# Side-chain replacements in a nanobody against a cytochrome c oxidase subunit

The target was a cytochrome c oxidase subunit from Neopterygii.

Target sequence: MSETIEEKIKTYRTAPFDARFPNTNQTRNCYQNYLDFHRCNKALSSKGQDVAPCQWYQRVYKSLCPMGWVSKWDEQIENGNFPGKI

Starting nanobody, numbered sequentially: QVQLQESGGGLVQAGGSLRLSCTTSGFPIRRYGMSWFRQAPGEEREFVGAINLIYDVTDYADSVKGRFTISRDNAKNTFYLQMNSLKTEDTAVYYCAKGPKYGIGRPPEEYDYWGQGTQVTVSS

The predicted pose of the binder on its target:
């Protein structure tokens, strides 16, 4: 099973909105890691240092963020109109 | 198709200046950085400097810091390497390469697209 009573209880914990784990915290974590990825890359590049440590933030935000949000933010970064400070 | 073409190389006396150009096409210039490398005969390609256009940051090898400056002209899809106070040790074939989107890479094996190179010869 994944869909017995126990599994149905477990699976509704993974719904897009879960009142026990408000989306606001997940949204903040997603966005903060996206910012940290770019801030890390910028800071280390400006110092001539290896940017490999910044990959941790990218792995985290790719696991937390909806793909559509990342695609939009990536487009904004590339076009120079991203609203976040980096 | 990605294309890069260096120009502006030549013979110059030590202490002199030279400006190299790298004209690009086939990729959005604002989405990628550009790097300059050089290669003397019998040597491996050496990182000279780079610019990342997403973050607007630059990085230079210690051997050229303070003497070389990278700049760009987005309207012409062109990057420049201004070389001042040239030394005989700067003699090499200079290459431009398409840089990574996020950050600056120094190892040449991180680069997939290169120009054909332009010779710079610095005489005493």

All structures and binding changes were computed, not measured.

## Gly103→Tyr

Gly103, in the binder's CDR3, only grazed target Ser45. For its replacement by tyrosine, the model expected binding to fall.

The new ring lay against target Val51, and hydrogen bonds appeared from binder Tyr55 to target Asn41 and from binder Tyr102 to target Asp74. These gains did not explain the decline; perhaps the loop needed glycine's flexibility. The starting nanobody remained the working design.

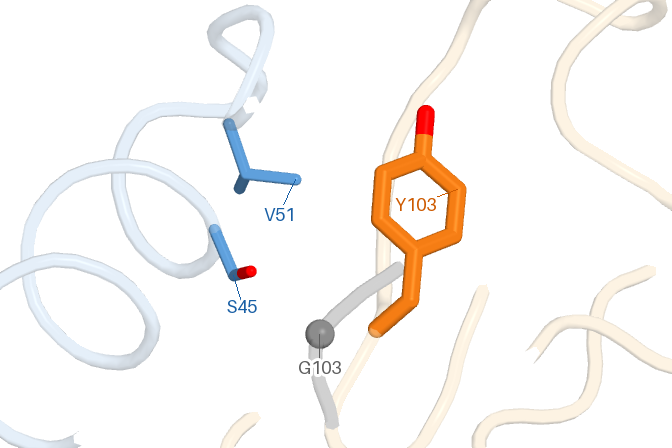
Gly103→Tyr, with the old residue in gray, the new side chain in orange, and target Ser45 and Val51 in blue. These views use one predicted model apiece and draw its polar contacts as dashes; the description keeps to bonds found in a majority of the models.

## Tyr102→Phe

Tyr102 of CDR3 rested against target Phe37 and His38. The Tyr102→Phe replacement was predicted to reduce affinity.

Phenylalanine kept both contacts, reached target Asp74 and Ile77, and made a backbone hydrogen bond to target Asn41. Binder Ile54 gained contact with target Glu78, while binder Ile104 lost its backbone hydrogen bond to target Ser45. Removing the hydroxyl may have seated the loop less favorably, and tyrosine stayed.

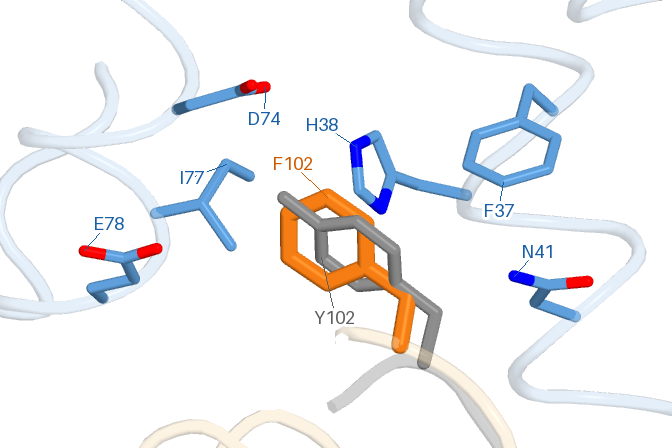
Tyr102→Phe with target Phe37, His38, Asn41, Asp74, Ile77 and Glu78.

## Ile29→Met

Ile29 of CDR1 had no consistent contact with the target. The prediction classed the Ile29→Met mutant as affinity-reducing.

Methionine found no partner either, and binder Ile54 came away from target Ile77. The longer side chain may have disturbed the neighboring loops, and it was not kept.

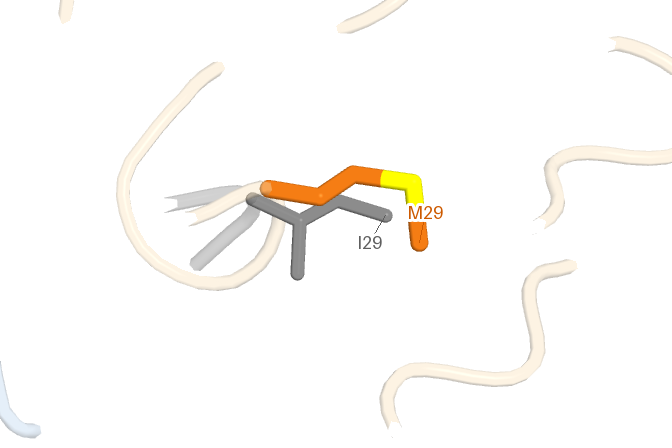
Ile29→Met, with no target residue near enough to draw.

## Ile29→Ser

The same isoleucine, without a steady target partner, was next replaced by serine. For Ile29→Ser, computed binding was higher, and this mutant became the working design.

Ser29 settled against target Glu78. Binder Arg31 gained a backbone-to-backbone hydrogen bond with that glutamate and contact with target Gly80, while binder Tyr55 hydrogen-bonded to target Asn41. A small polar residue probably let CDR1 approach more closely than isoleucine or methionine did.

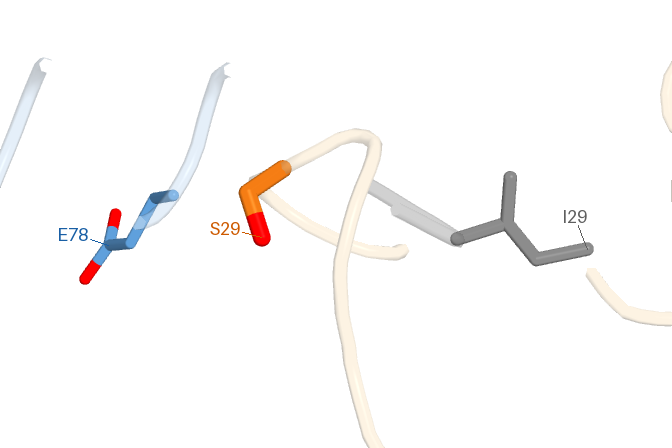
Ile29→Ser beside target Glu78, with the old binder superposed on the new pose.

## Arg106→Gly

Arg106 of CDR3 made only glancing contact with target Gly48. On this prediction, Arg106→Gly would make binding stronger, so it joined Ser29 in the working design.

Glycine had no steady target contact. Binder Arg30 gained a main-chain hydrogen bond with the backbone of target Glu78, although the bond from binder Ile104 to target Ser45 was lost. Shedding a long, little-used side chain may have let the nanobody settle toward Glu78.

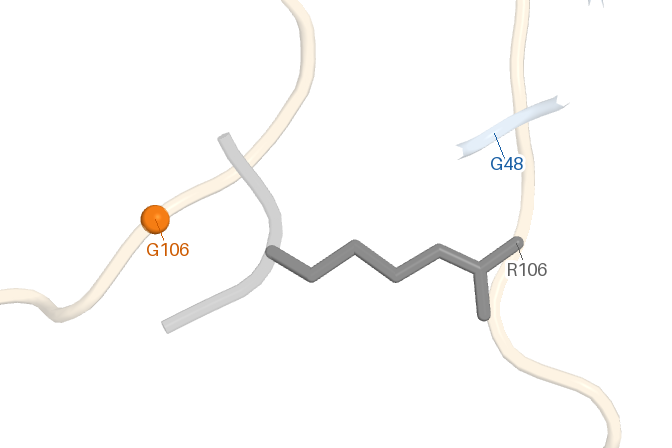
Arg106→Gly near target Gly48.

## Tyr102→Phe with Ser29 and Gly106 in place

Binder Tyr102, still against target Phe37 and His38, was again replaced by phenylalanine. Relative to the working design, predicted affinity was sharply lowered.

The model could not place this mutant reliably. Two declines suggested that the hydroxyl mattered, although Tyr102 showed no hydrogen bond to the target in either parent to explain why.

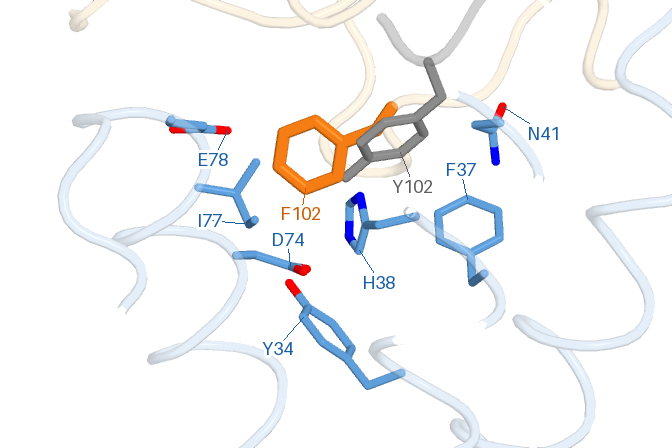
Tyr102→Phe with target Tyr34, Phe37, His38, Asn41, Asp74, Ile77 and Glu78.

## Arg31→Ser + Tyr55→Gln

Arg31 of CDR1 touched target Glu78 and Gly80 and shared a backbone hydrogen bond with the former. Tyr55 of CDR2 lay against target His38, Asn41, Lys42 and Ile86, hydrogen-bonding to the first two. For Arg31→Ser + Tyr55→Gln, the model expected binding to fall steeply.

No dependable pose emerged, and neither replacement was kept. Glutamine can form hydrogen bonds but lacks tyrosine's broad ring, a plausible cost that could not be separated from the loss of arginine.

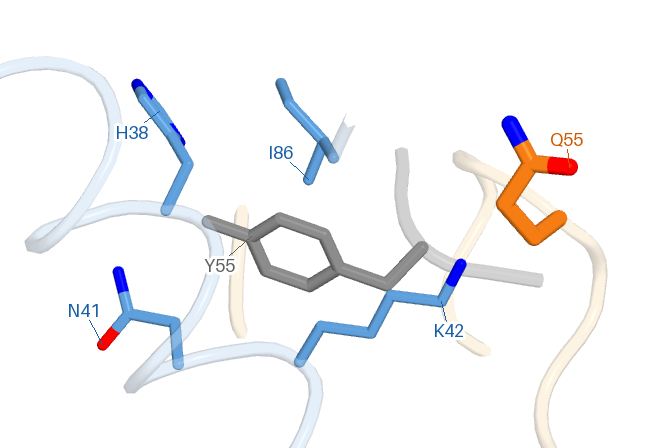
Tyr55→Gln, superposed on the earlier pose, with target His38, Asn41, Lys42 and Ile86.

## Tyr102→Val

Valine took the place of binder Tyr102, whose ring met target Phe37 and His38. This replacement was predicted to reduce affinity greatly.

The mutant's position on the target was uncertain. A short, branched side chain probably could not cover the two target rings, and the working design stood.

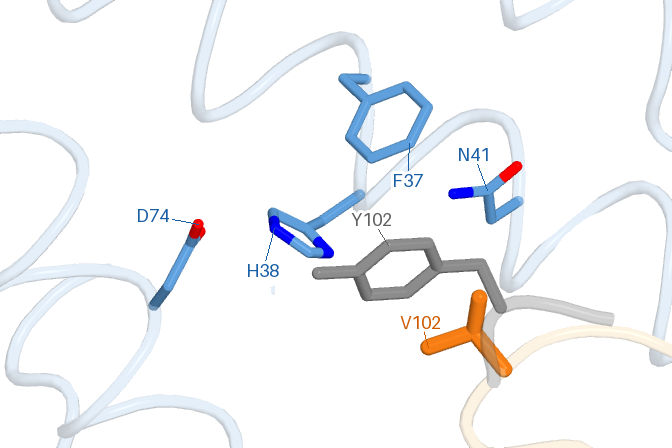
Tyr102→Val, overlaid on the earlier pose, with target Phe37, His38, Asn41 and Asp74.

## Ile104→Met

Ile104 of CDR3 leaned on target Ser45. The Ile104→Met mutant was computed to be affinity-reducing.

Methionine touched the same serine, so the contacts did not explain the difference. Isoleucine, possibly favored for its greater rigidity, was retained.

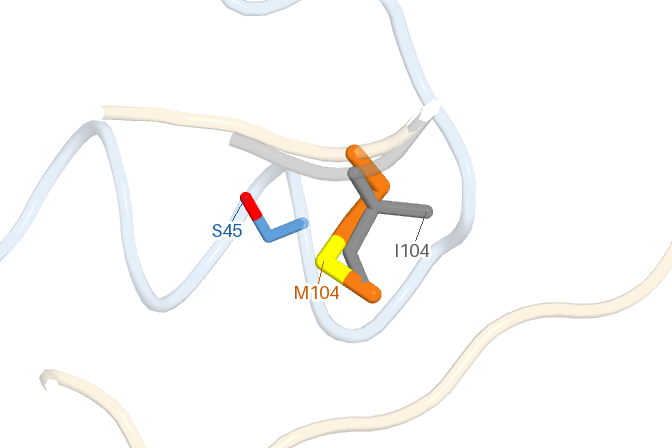
Ile104→Met beside target Ser45.

## Arg30→Thr + Tyr55→Glu

Binder Arg30 touched target Asn79 and bonded backbone to backbone with target Glu78, while binder Tyr55 engaged target His38, Asn41, Lys42 and Ile86. For Arg30→Thr + Tyr55→Glu, modelled binding was much lower.

The model found no convincing arrangement, and the pair was dropped. Any attraction between the new glutamate and target Lys42 apparently did not make up for losing the ring, the arginine, or both.

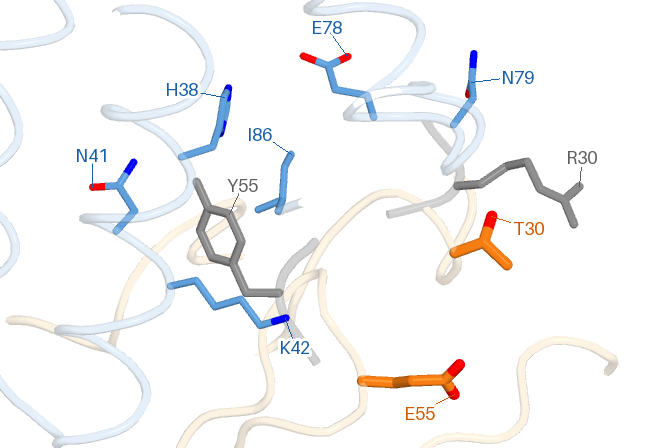
Arg30→Thr + Tyr55→Glu, superposed on the earlier pose, with target His38, Asn41, Lys42, Glu78, Asn79 and Ile86.

## Lys101→Arg + Pro107→Asn

In CDR3, Lys101 lay along target Glu78 and formed a salt bridge with it, whereas Pro107 had no steady target contact. On this prediction, Lys101→Arg + Pro107→Asn would make binding far weaker.

Arg101 preserved the salt bridge but not the packing, and Asn107 gained no partner. A poorer fit of arginine or a loop loosened by losing proline could have been responsible. Neither was carried forward.

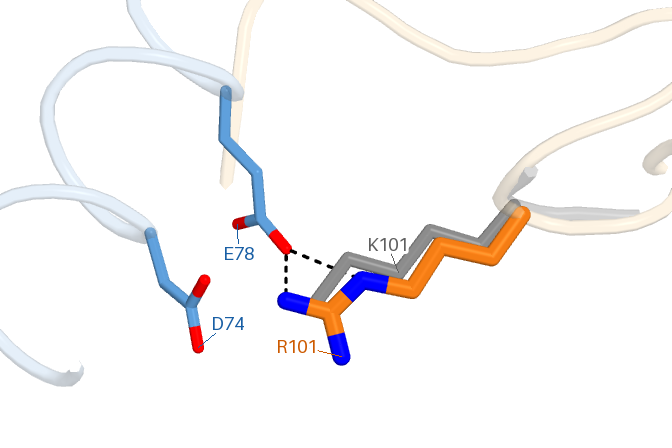
Lys101→Arg with target Asp74 and Glu78.

## Tyr102→Lys

Binder Tyr102, the partner of target Phe37 and His38, was replaced by lysine. Compared with the working design, computed affinity was greatly lowered.

Lysine kept only the Phe37 contact, and binder Tyr55 lost its hydrogen bond to target Asn41. A flexible, charged chain seemed a poor match for this aromatic patch, and tyrosine stayed.

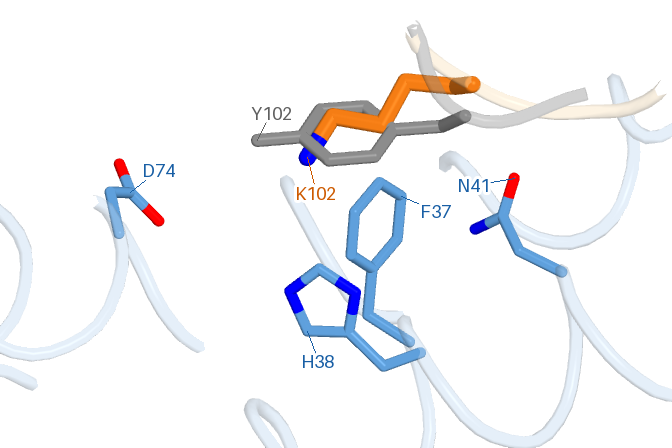
Tyr102→Lys with target Phe37, His38, Asn41 and Asp74.

## Tyr55→Gln + Lys101→Gln

Binder Tyr55 hydrogen-bonded to target His38 and Asn41, and binder Lys101 paired with target Glu78. With glutamine at both positions, the model expected binding to fall sharply.

No reliable complex was obtained, and the mutant was set aside. It lacked both an aromatic surface and the charge needed for the salt bridge; either loss may have contributed.

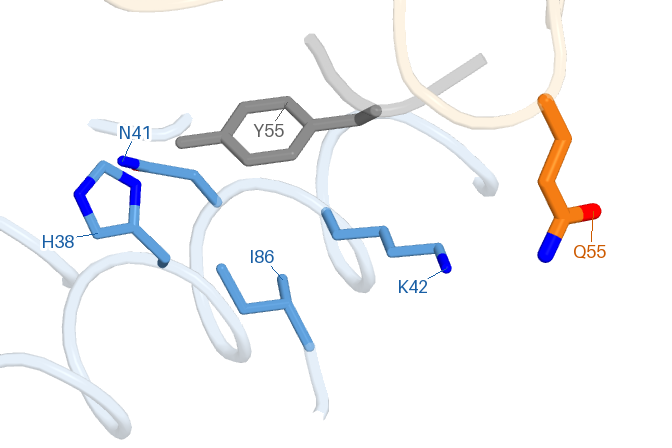
Tyr55→Gln, overlaid on the earlier pose, with target His38, Asn41, Lys42 and Ile86.

## Tyr55→Trp + Gly103→Ala

Binder Tyr55 sat among target His38, Asn41, Lys42 and Ile86, while binder Gly103 brushed target Ser45 and Val51. Together, Tyr55→Trp + Gly103→Ala were predicted to reduce affinity greatly.

Tryptophan still touched Asn41 and Lys42 and hydrogen-bonded to His38, but lost the Asn41 bond and the packing against His38 and Ile86. Ala103 made no steady contact. Binder Ile104 left target Ser45, although binder Lys101 gained a salt bridge to target Asp74. Extra bulk at either replaced position may have spoiled the fit, and neither change was kept.

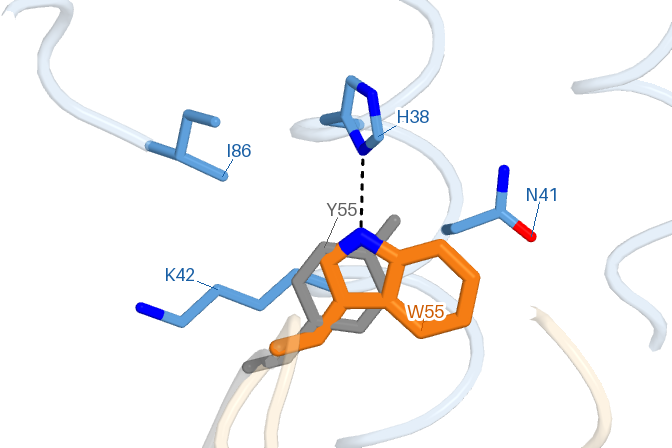
Tyr55→Trp with target His38, Asn41, Lys42 and Ile86.

## Pro28→Thr + Arg31→Lys

In CDR1, Pro28 had no consistent target partner, and Arg31 met target Glu78 and Gly80. The prediction classed Pro28→Thr + Arg31→Lys as affinity-enhancing, and both replacements entered the working design.

Lys31 preserved those contacts, including the backbone hydrogen bond, while Thr28 remained unengaged. Binder Ser29 gained a hydrogen bond to target Glu78. The loop may have adjusted to present its serine better, though neither replacement could be credited alone.

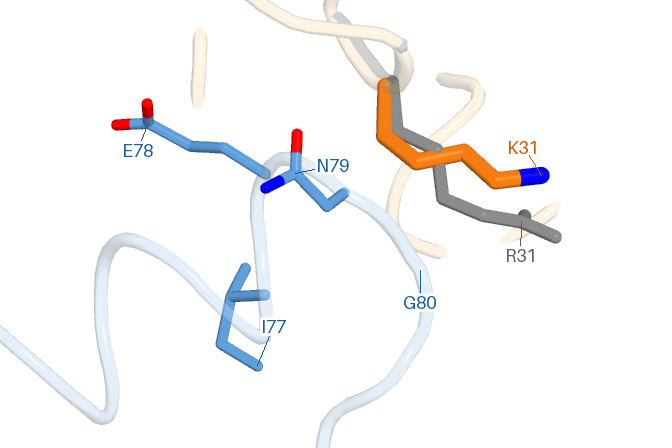
Arg31→Lys with target Ile77, Glu78, Asn79 and Gly80.

## Ser29→Ile + Arg30→Ser

Binder Ser29 touched and hydrogen-bonded to target Glu78, and binder Arg30 bonded to that residue's backbone. For Ser29→Ile + Arg30→Ser, predicted binding was far lower.

The mutant could not be positioned with confidence. Restoring isoleucine removed a hydroxyl and plausibly undid the close approach of CDR1, though the change at position 30 may also have hurt. The working design was unchanged.

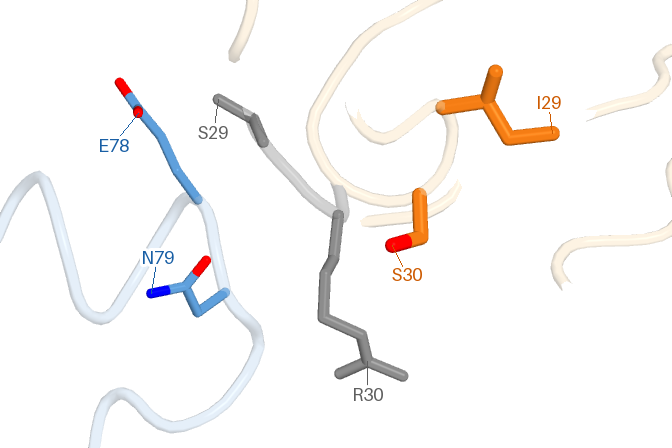
Ser29→Ile + Arg30→Ser, superposed on the earlier pose, with target Glu78 and Asn79.

## The final design and what the predictions favored

The best design carried Pro28→Thr + Ile29→Ser + Arg31→Lys + Arg106→Gly. It had a confidently modelled interface and was predicted to bind far better than the starting nanobody.

Final sequence: QVQLQESGGGLVQAGGSLRLSCTTSGFTSRKYGMSWFRQAPGEEREFVGAINLIYDVTDYADSVKGRFTISRDNAKNTFYLQMNSLKTEDTAVYYCAKGPKYGIGGPPEEYDYWGQGTQVTVSS

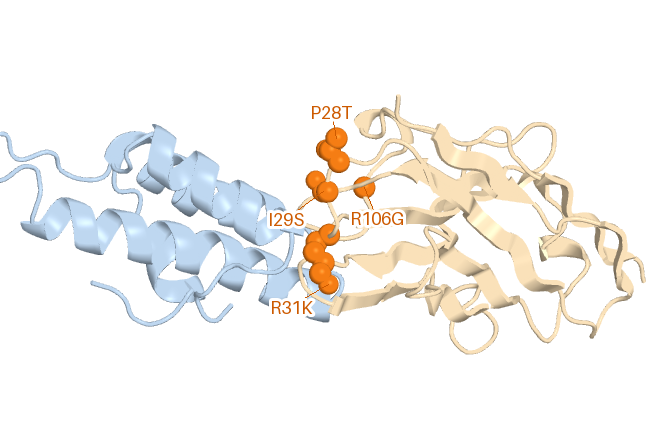
The whole final complex, with the target in pale blue, the binder in pale orange, and side chains differing from the start as orange spheres.

The predictions favored two binder tyrosines against the target helix bearing Phe37 and His38. Tyr102 covered those rings and outperformed phenylalanine, valine and lysine. Tyr55 combined hydrogen bonds to target His38 and Asn41 with packing that extended to target Lys42 and Ile86. Every mutant lacking it fared much worse, although each carried a second replacement.

Around target Glu78, the model favored a small, polar serine at binder position 29, backbone hydrogen bonds from binder Arg30 and Lys31, and a closely packed salt bridge from binder Lys101. The binder's branched hydrophobic Ile54, Val57 and Ile104 completed the interface against target Ile77, Ser46 and Ser45, respectively.

In the binder, the predictions also favored glycine at 103 and 106, and argued against bulky hydrophobic residues at 29, methionine at 104, and giving up either interface tyrosine.